# Mutating an Antibody Against a RelE/ParE Family Toxin

The target is a type II toxin-antitoxin system RelE/ParE family toxin from Pseudomonadota.

Target sequence: MKNFKFINKQSHKEFKTLPETIRIRFANDLNAICQNKAPFSKFKHLKESVGIGAIELIENGRPAFRTIYVAKFQNTVFILHSFTKTTNGVDKKAMAIAKKRYKLISLV

Starting antibody, heavy and light chains, each numbered sequentially from its first residue: VH: QVQLQHSGGGLEQPGGSLRISCAASGFTSNSYAMSWVRQAPGKGLQWVSTINGLFGETHYADSVRGRFTVSRDTSKNMVYLQMNSLRVEDTALYYCVKFQKQDSFWGQGTLVTVSS VL: DIQMTQSPATLSVSPGETVTLSCRASQSVEDNLAWYRHKAGQAPMILVSGADDRASGAPARFSGSGYGTEFTLTITSLQSEDFAVYYCLQFSDMRFTFGQGTKVEVK

A model of the two together, with the target as the first chain:
Amino acid sequence: MKNFKFINKQSHKEFKTLPETIRIRFANDLNAICQNKAPFSKFKHLKESVGIGAIELIENGRPAFRTIYVAKFQNTVFILHSFTKTTNGVDKKAMAIAKKRYKLISLV
Amino acid sequence: QVQLQHSGGGLEQPGGSLRISCAASGFTSNSYAMSWVRQAPGKGLQWVSTINGLFGETHYADSVRGRFTVSRDTSKNMVYLQMNSLRVEDTALYYCVKFQKQDSFWGQGTLVTVSS
Amino acid sequence: DIQMTQSPATLSVSPGETVTLSCRASQSVEDNLAWYRHKAGQAPMILVSGADDRASGAPARFSGSGYGTEFTLTITSLQSEDFAVYYCLQFSDMRFTFGQGTKVEVK
Repeated sequence: MKNFKFINKQSHKEFKTLPETIRIRFANDLNAICQNKAPFSKFKHLKESVGIGAIELIENGRPAFRTIYVAKFQNTVFILHSFTKTTNGVDKKAMAIAKKRYKLISLV
Repeated sequence: QVQLQHSGGGLEQPGGSLRISCAASGFTSNSYAMSWVRQAPGKGLQWVSTINGLFGETHYADSVRGRFTVSRDTSKNMVYLQMNSLRVEDTALYYCVKFQKQDSFWGQGTLVTVSS
Repeated sequence: DIQMTQSPATLSVSPGETVTLSCRASQSVEDNLAWYRHKAGQAPMILVSGADDRASGAPARFSGSGYGTEFTLTITSLQSEDFAVYYCLQFSDMRFTFGQGTKVEVK
């Protein structure tokens, strides 16, 4: 069973700011991932935009929501970035944030 | 218990080369970012270089890029800094550092002196 | 490269005073900032990380604040061991940039 961490305080605040129903759904996904099970929500690999093992959990809707995590290292699920999706294409700002935070794993 | 033990300092001439070493114990250094930080006489702390075994990356301060190489020997849990084309301004006490978000572990430092 | 600028360069104060040290980054480092106290002949001691998280083992009189580019360290009721040099350190980009330091000295 893996440990669970937010990479920093800002990633924690972002997650807590998600609407309650979305937060509960993503929390259930993350709990499954800590048990080495697949998430319930749709997901997307972010190897090129963020890094190896980075995955985006997807909650579509109006508005749509995302949470980016990595479970590949240190027997830990790291939550990198949670955000509201406001565009249909790649959110370059969100990917840049997650990519910088991904590297912080080596400090935890 | 984390411990960082230095070796390899000394006196060199400008243009010379020197390798300094850091022996890590109490953890596996290749799973973490390991850094070199130096302090010149009468100056503040200056980051020099980092080797990140977790992501296979090295990083260098602009003042040493192209001259210094950070490396490791995982079988000996050692971190190295190869310093080439030494300059007088490289004279400093060099620390091996394990940076963590909530803590940092520093070796005792090794003195490198560059003078004619 | 990210530059870290500390102010003031030197602060002359008496024991028991409350002081505030400042650190400015040339671009956002989010909350990826730590404060260190460095006494001559000793290893630097981490006081605060994540901008406002007091480090394990750091005295309660130390507190940090800030986000992005502007950060402060507050020391309430200065003790004799607090007369030292203080550094901020940003680690947002794995390049671990220190400020130039603030020397806190006895008046």

The structures and binding effects described here were all computed from structure-based predictions; none was measured.

## Heavy L54T, Heavy F55W and Heavy K101Q

With heavy L54T, F55W and K101Q, the binder was predicted to hold the target less firmly, so the starting antibody remained the best design so far. Leu54 and Phe55 sit in CDR-H2, where both packed against the target's Phe73; Leu54 also met Ile105 and Ser106, and Phe55 met Tyr102 and Lys103. Lys101, in CDR-H3, hydrogen-bonded through its side chain to the backbone of the target's Ile7 and through its own backbone to that of Leu107. The model gave no reliable placement for the mutant, so its new contacts are unknown. One plausible cost is Thr54, which is smaller and more polar than leucine in an apolar contact, but the three mutations were not separated.

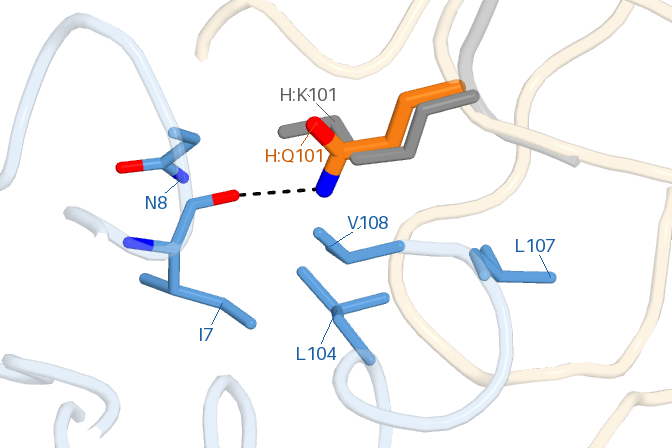
Heavy K101Q, with the old side chain in gray, the new one in orange and the target's Ile7, Asn8, Leu104, Leu107 and Val108 in blue. Dashes in these pictures mark polar contacts in a single prediction; the discussion ignores those that don't recur across predictions.

## Heavy Y32T, Heavy F99W and Light S92D

Heavy Y32T and F99W with light S92D vs. the best design so far (predicted binding): about a tie, so the mutations were not kept. Heavy Tyr32 (CDR-H1) had only grazed the target's Ser106 and Val108, and Thr32 still grazed Ser106. Heavy Phe99 (CDR-H3) had lightly touched Leu107; the larger Trp99 packed against it. Light Ser92 (CDR-L3) had made slight contact with Lys100, and Asp92 formed a salt bridge with it, as opposite charges can. Elsewhere, heavy Phe55 lost its packing on Phe73 and heavy Glu57 its salt bridge with Lys103. Those losses may have offset the gains.

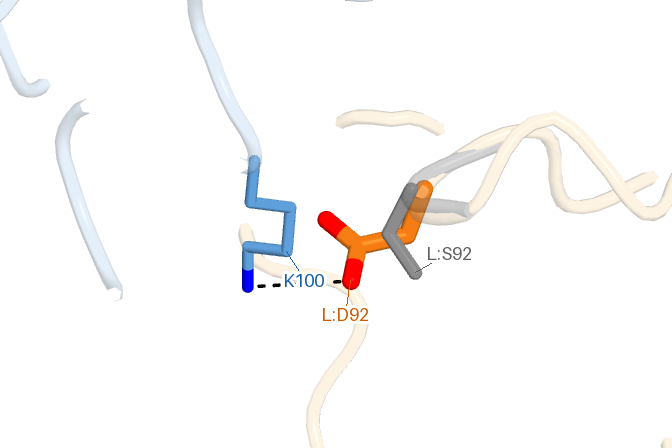
Light S92D beside the target's Lys100.

## Heavy F99I, Heavy Q100T and Light N32F

Model output for heavy F99I and Q100T with light N32F: improved binding to the target. This mutant became the best design so far, and all three mutations were carried forward. Light Asn32, in CDR-L1, had only brushed the target's Asn8 and Leu104; Phe32 packed against Leu104 and Val108. In CDR-H3, Thr100 packed on Leu107 and Val108 where Gln100 had made slight contact with Leu107, while Ile99 touched the target as lightly as Phe99 had. The heavy chain also gained a backbone hydrogen bond from Ser31 to Gln74, packing of Tyr32 on Gln74, and a backbone-to-backbone bond between Ala33 and Ser106. Salt bridges from heavy Glu57 to Lys103 and light Glu30 to Arg101 disappeared. The added apolar contact probably helped outweigh them, though no single mutation can be credited.

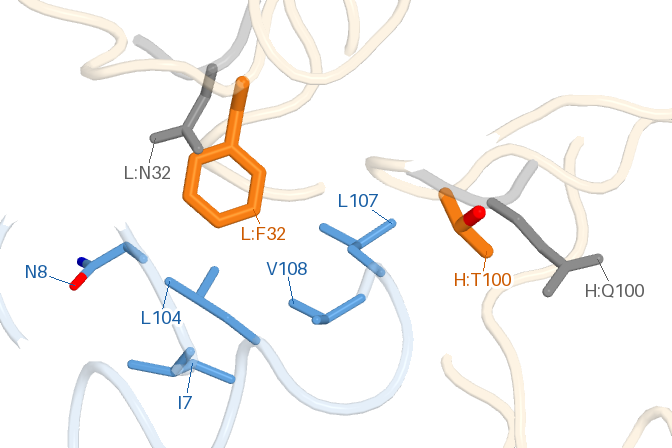
Light N32F and heavy Q100T, with the old binder laid onto the new pose, near the target's Ile7, Asn8, Leu104, Leu107 and Val108.

## Heavy N52M, Heavy L54I and Heavy I99L

Heavy N52M, L54I and I99L likely made the binder, relative to the best design so far, a much looser one, and they were dropped. In CDR-H2, Asn52 had hydrogen-bonded to the target's Ser106, and Leu54 had packed on Phe73, Ile105 and Ser106. Ile99, in CDR-H3, had touched Ser106 and Leu107 only lightly. No dependable arrangement was predicted for the mutant, so the replacements cannot be examined in place. Methionine's side chain is apolar and a poor substitute for asparagine as a hydrogen-bonding partner, which may account for part of the loss.

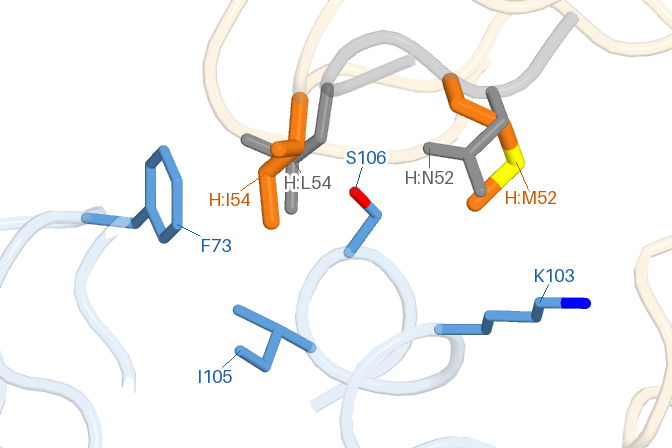
Heavy L54I and heavy N52M, with the target's Phe73, Lys103, Ile105 and Ser106.

## Heavy S31P, Light F32L and Light D52L

With heavy S31P and light F32L and D52L, the binder was predicted to hold the target far less firmly, and the best design so far stood. Heavy Ser31 (CDR-H1) had offered a backbone hydrogen bond to the target's Gln74. Light Phe32 had packed on Leu104 and Val108, and light Asp52, in CDR-L2, had formed a salt bridge with Lys9. The mutant's pose was too uncertain to show what replaced these contacts. The clearest chemical mismatch is at light 52: leucine has no charge to pair with a lysine.

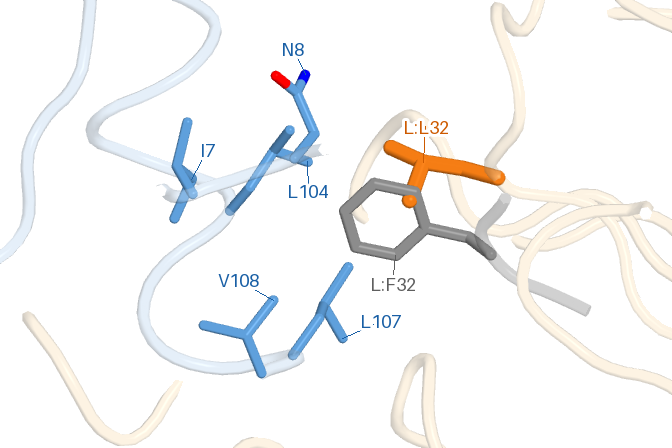
Light F32L, with the target's Ile7, Asn8, Leu104, Leu107 and Val108.

## Heavy L54S, Heavy K101M and Light E30T

Heavy L54S and K101M with light E30T vs. the best design so far (predicted binding): a large advantage to the best design so far, which was retained. Ser54 still packed on the target's Phe73 and gained hydrogen bonds to Ser106 through both backbone and side chain, but lost Leu54's packing on Ile105. Met101 kept the backbone bond to Leu107 and lost the side-chain bond to the backbone of Ile7. Light Glu30 (CDR-L1) had hydrogen-bonded to Asn8; Thr30 had no lasting contact. New contacts elsewhere, from heavy Asn52 to the backbone of Lys103 and from heavy Phe55 to Ile105, did not rescue the prediction. The shared loss of apolar and polar contacts may explain it.

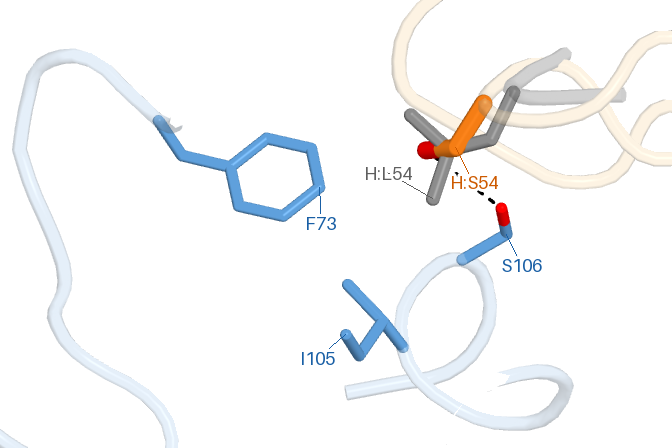
Heavy L54S, with the target's Phe73, Ile105 and Ser106.

## Heavy L54S, Heavy K101G and Light D52Q

Model output for heavy L54S and K101G with light D52Q: severely impaired binding to the target. The best design so far did not change. Here Ser54 kept only a faint touch on the target's Phe73. Gly101, which has no side chain to reach Ile7, also lost the backbone bond to Leu107. Light Gln52 made slight contact with Lys9 where Asp52 had formed a salt bridge; glutamine is neutral, so that charge pairing was lost. Light Glu30 regained its salt bridge with Arg101, and light Asp31 bonded to Asn8 and to the backbone of Lys9, yet the predicted loss was still large.

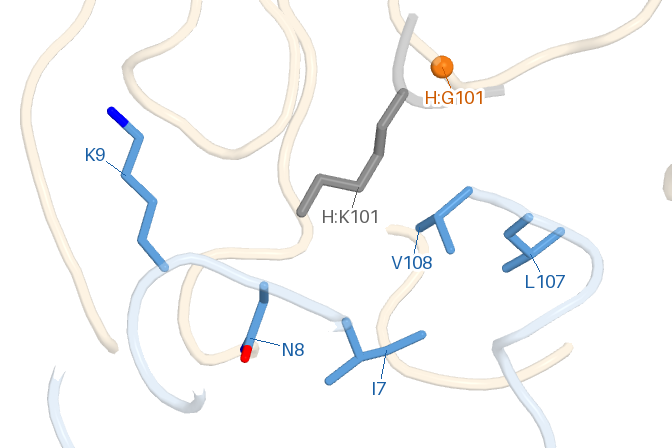
Heavy K101G, with the target's Ile7, Asn8, Lys9, Leu107 and Val108.

## Heavy F55W, Heavy T100M and Light D52Y

Heavy F55W and T100M with light D52Y likely made the binder, relative to the best design so far, a looser one, and they were not adopted. Trp55 packed on the target's Tyr102 and Lys103 just as Phe55 had. Met100 only grazed Leu107 and Val108, on which Thr100 had packed. Light Tyr52 hydrogen-bonded to Lys9 and packed on it, but could not replace the salt bridge made by Asp52, a possible source of the loss. Heavy Ser31 and Tyr32 also gave up their contacts with Gln74, although heavy Glu57 regained its salt bridge with Lys103.

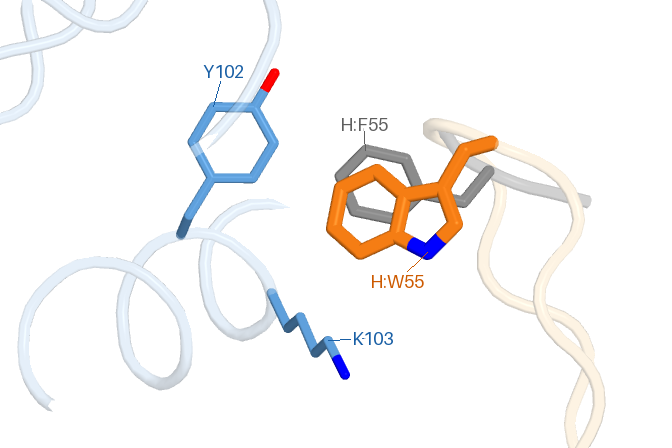
Heavy F55W, with the target's Tyr102 and Lys103.

## Heavy Y32S, Heavy A33G and Heavy F55E

With heavy Y32S, A33G and F55E, the binder was predicted to hold the target less firmly, leaving the best design so far in place. Tyr32 had packed on the target's Gln74; Ser32 had no steady contact. Ala33, also in CDR-H1, had shared a backbone-to-backbone bond with Ser106 and packed on Leu107, whereas Gly33 just grazed Ser106. Glu55 still packed on Tyr102 and hydrogen-bonded to the backbone of the target's Ile52, but no longer met Lys103. Ser32 and Gly33 are smaller than the residues they replaced, which probably contributed to the lost contact.

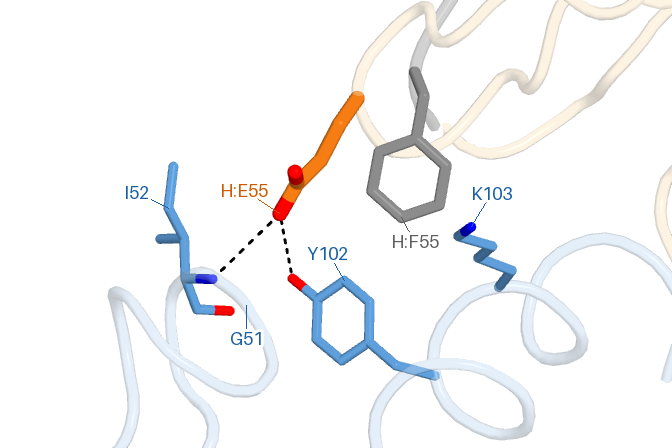
Heavy F55E, with the target's Gly51, Ile52, Tyr102 and Lys103.

## Heavy Y32R and Light F96Y

Heavy Y32R with light F96Y vs. the best design so far (predicted binding): a large advantage to the best design so far, which was kept. Heavy Tyr32 had packed on the target's Gln74, and light Phe96, in CDR-L3, on Leu107. The mutant could not be placed with confidence, so neither new side chain can be assigned a contact. Arginine brings positive charge to a target surface already rich in lysine and arginine, a plausible handicap, but light F96Y changed at the same time.

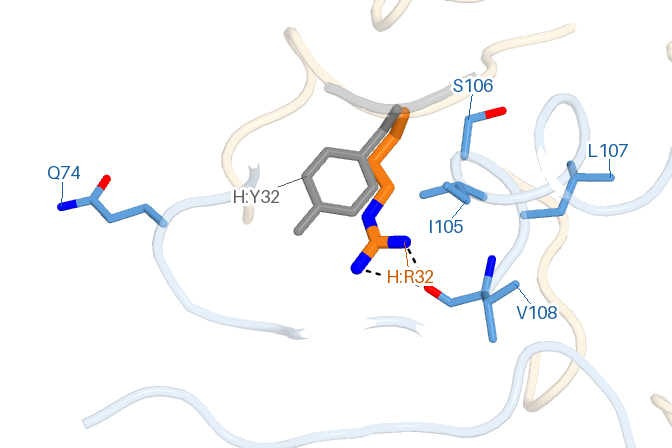
Heavy Y32R, with the target's Gln74, Ile105, Ser106, Leu107 and Val108.

## Heavy N52D, Heavy K101Q and Heavy Q102E

Model output for heavy N52D, K101Q and Q102E: improved binding to the target. All three mutations joined the best design so far. Asp52 kept the hydrogen bond to the target's Ser106. Gln101 kept the backbone bond to Leu107 but not the side-chain bond to Ile7's backbone. Glu102, in CDR-H3, turned a hydrogen bond with Lys5 into a salt bridge. On the light chain, Glu30 paired with Arg101, Asp31 bonded to Asn8, and Ser28 made a backbone bond to Lys100. Heavy Ser31, Tyr32 and Ala33 lost contacts. Together the mutations made the binder more negative, which probably suits this basic surface. K101Q had also appeared in a weaker mutant, so its own effect remains unclear.

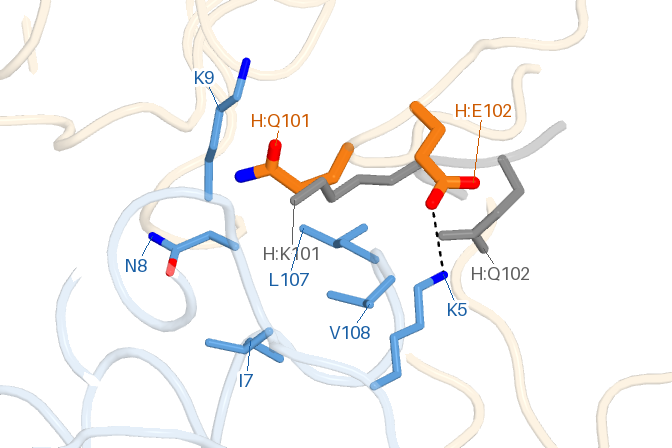
Heavy K101Q and heavy Q102E, with the target's Lys5, Ile7, Asn8, Lys9, Leu107 and Val108.

## Heavy I99M and Light S92A

Heavy I99M with light S92A likely made the binder, relative to the best design so far, a much looser one, and both were rejected. Heavy Met99 touched the target's Leu107 as lightly as Ile99 had, and light Ala92 grazed Lys100 and Leu104 just as Ser92 had. Heavy Gln101 gained a hydrogen bond to the backbone of Ile7 and light Glu30 one to Asn8, while light Asp31 lost its bond to the backbone of Gln10. These modest shifts do not explain so large a predicted loss.

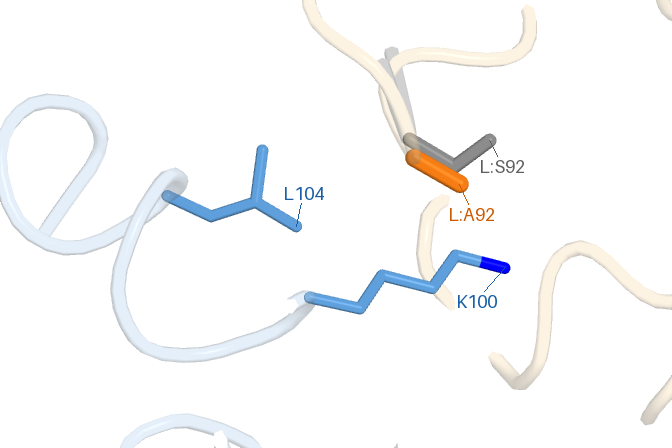
Light S92A, with the target's Lys100 and Leu104.

## Heavy G53E and Heavy G56N

With heavy G53E and G56N, the binder was predicted to hold the target more firmly, and both mutations were carried into the best design so far. These CDR-H2 positions had no steady contact with the target as glycines, and had none as Glu53 and Asn56. Elsewhere, heavy Tyr32 now packed on Ser106 and light Phe32 on Arg101, while light Met94 lost its packing on Leu104. The contacts do not show how the two mutations produced the predicted gain, or which one mattered.

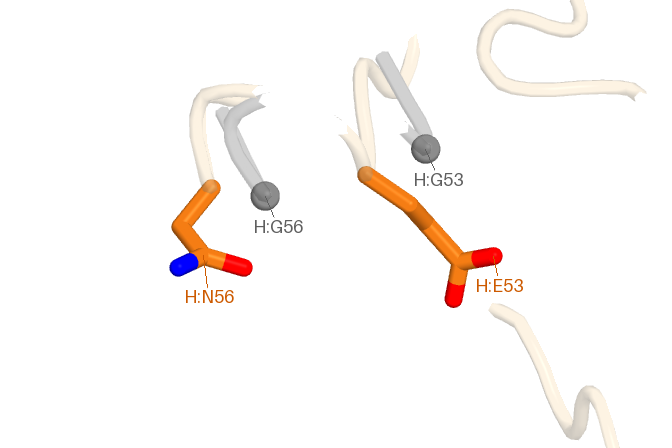
Heavy G53E and heavy G56N, with no target residue close enough to be drawn.

## Heavy Y32F, Heavy I99R and Light F32I

Heavy Y32F and I99R with light F32I vs. the best design so far (predicted binding): a large advantage to the best design so far, which was left unaltered. Heavy Phe32 still packed on the target's Ser106 and added a backbone-to-backbone bond with it. Arg99 touched Leu107 no more than Ile99 had. Light Ile32 held on to Leu104 but lost Phe32's packing on Asn8 and Arg101. Heavy Glu102's salt bridge with Lys5 and light Asp31's contacts with Asn8 also vanished. Adding a positive arginine near a basic surface may have contributed.

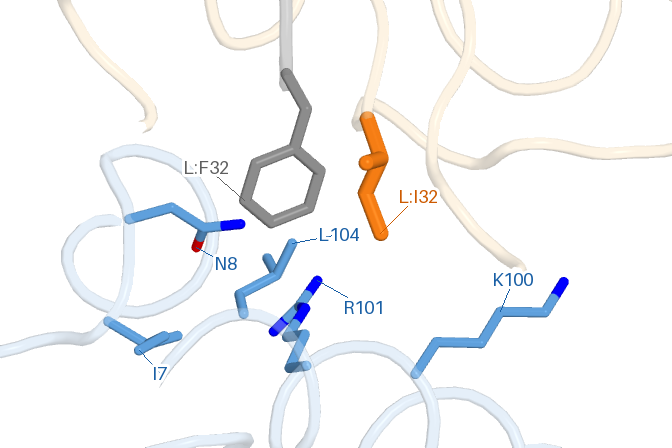
Light F32I, with the target's Ile7, Asn8, Lys100, Arg101 and Leu104.

## Heavy Y32R and Light E30A

Model output for heavy Y32R with light E30A: severely impaired binding to the target. The best design so far was retained. Heavy Arg32 only skimmed the target's Ile105, Ser106 and Val108, where Tyr32 had packed on Ser106. Light Ala30 had no steady contact, and the salt bridge from Glu30 to Arg101 was gone. Heavy Glu102 also lost its salt bridge with Lys5, and light Asp31 its bond to Asn8. Both mutations made the binder more positive, a likely disadvantage against this target.

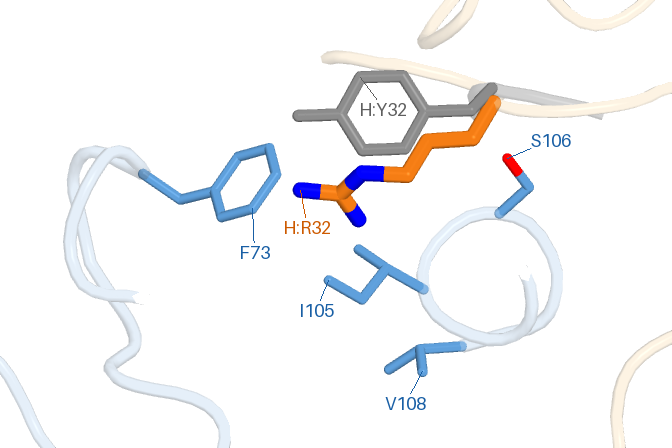
Heavy Y32R, with the target's Phe73, Ile105, Ser106 and Val108.

## Heavy Y32S, Heavy A33D and Light D53K

Heavy Y32S and A33D with light D53K likely made the binder, relative to the best design so far, a much looser one, and none was kept. Heavy Ser32 lost Tyr32's packing on the target's Ser106, while Asp33 grazed Ser106 and Leu107 as Ala33 had. Light Asp53, in CDR-L2, had packed on Lys9 and formed a salt bridge with it; Lys53 left only a slight touch. Like charges repel, so lysine facing lysine is a probable part of the cost. Heavy Glu102's salt bridge with Lys5 was lost as well.

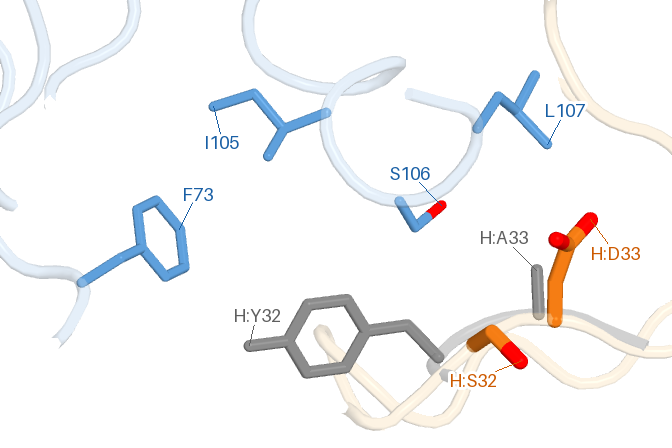
Heavy Y32S and heavy A33D, with the target's Phe73, Ile105, Ser106 and Leu107.

## The Overall Best Design

The overall best was the mutant completed by heavy G53E and G56N. It also carried heavy N52D, F99I, Q100T, K101Q and Q102E, and light N32F. It was predicted to bind far more tightly than the starting antibody.

Final design, heavy and light chains: VH: QVQLQHSGGGLEQPGGSLRISCAASGFTSNSYAMSWVRQAPGKGLQWVSTIDELFNETHYADSVRGRFTVSRDTSKNMVYLQMNSLRVEDTALYYCVKITQEDSFWGQGTLVTVSS VL: DIQMTQSPATLSVSPGETVTLSCRASQSVEDFLAWYRHKAGQAPMILVSGADDRASGAPARFSGSGYGTEFTLTITSLQSEDFAVYYCLQFSDMRFTFGQGTKVEVK

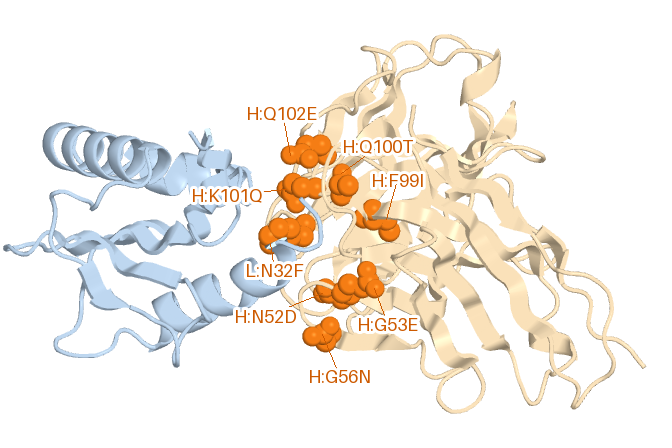
The whole final complex, with the target in pale blue, the binder in pale orange and the side chains that differ from the start as orange spheres.

## What This Target Wants from a Binder

The predictions favor acidic side chains facing the target's lysines and arginines. Light Asp52 and Asp53 pair with Lys9, light Glu30 with Arg101, heavy Glu57 with Lys103 and heavy Glu102 with Lys5. Every mutant that replaced light Asp52, Asp53 or Glu30 was predicted to be weaker, though always alongside other mutations. Arginine at heavy 32 or 99, and lysine at light 53, are best avoided.

They also favor apolar side chains where the target offers Phe73, Tyr102, Ile105 and Leu107. Heavy Leu54 and Phe55 fill this role in CDR-H2: threonine, isoleucine and serine at 54, and tryptophan and glutamate at 55, appeared only in weaker mutants. Light Phe91, Met94 and Phe96 pack on Leu107. An aromatic residue at light 32 looks preferable to leucine or isoleucine, although neither was tested alone.

Other positions call for more caution. Heavy 52 suits a residue that can hydrogen-bond to Ser106, as asparagine and aspartate both did. At heavy 101, glutamine occurred in both a weaker and a stronger mutant, so its neighbors matter. Tyrosine at heavy 32 is a reasonable choice, but threonine there accompanied a tie. Heavy 53, 56 and 99 make little or no direct contact, yet mutants changed there shifted the predictions, so contacts alone are an incomplete guide.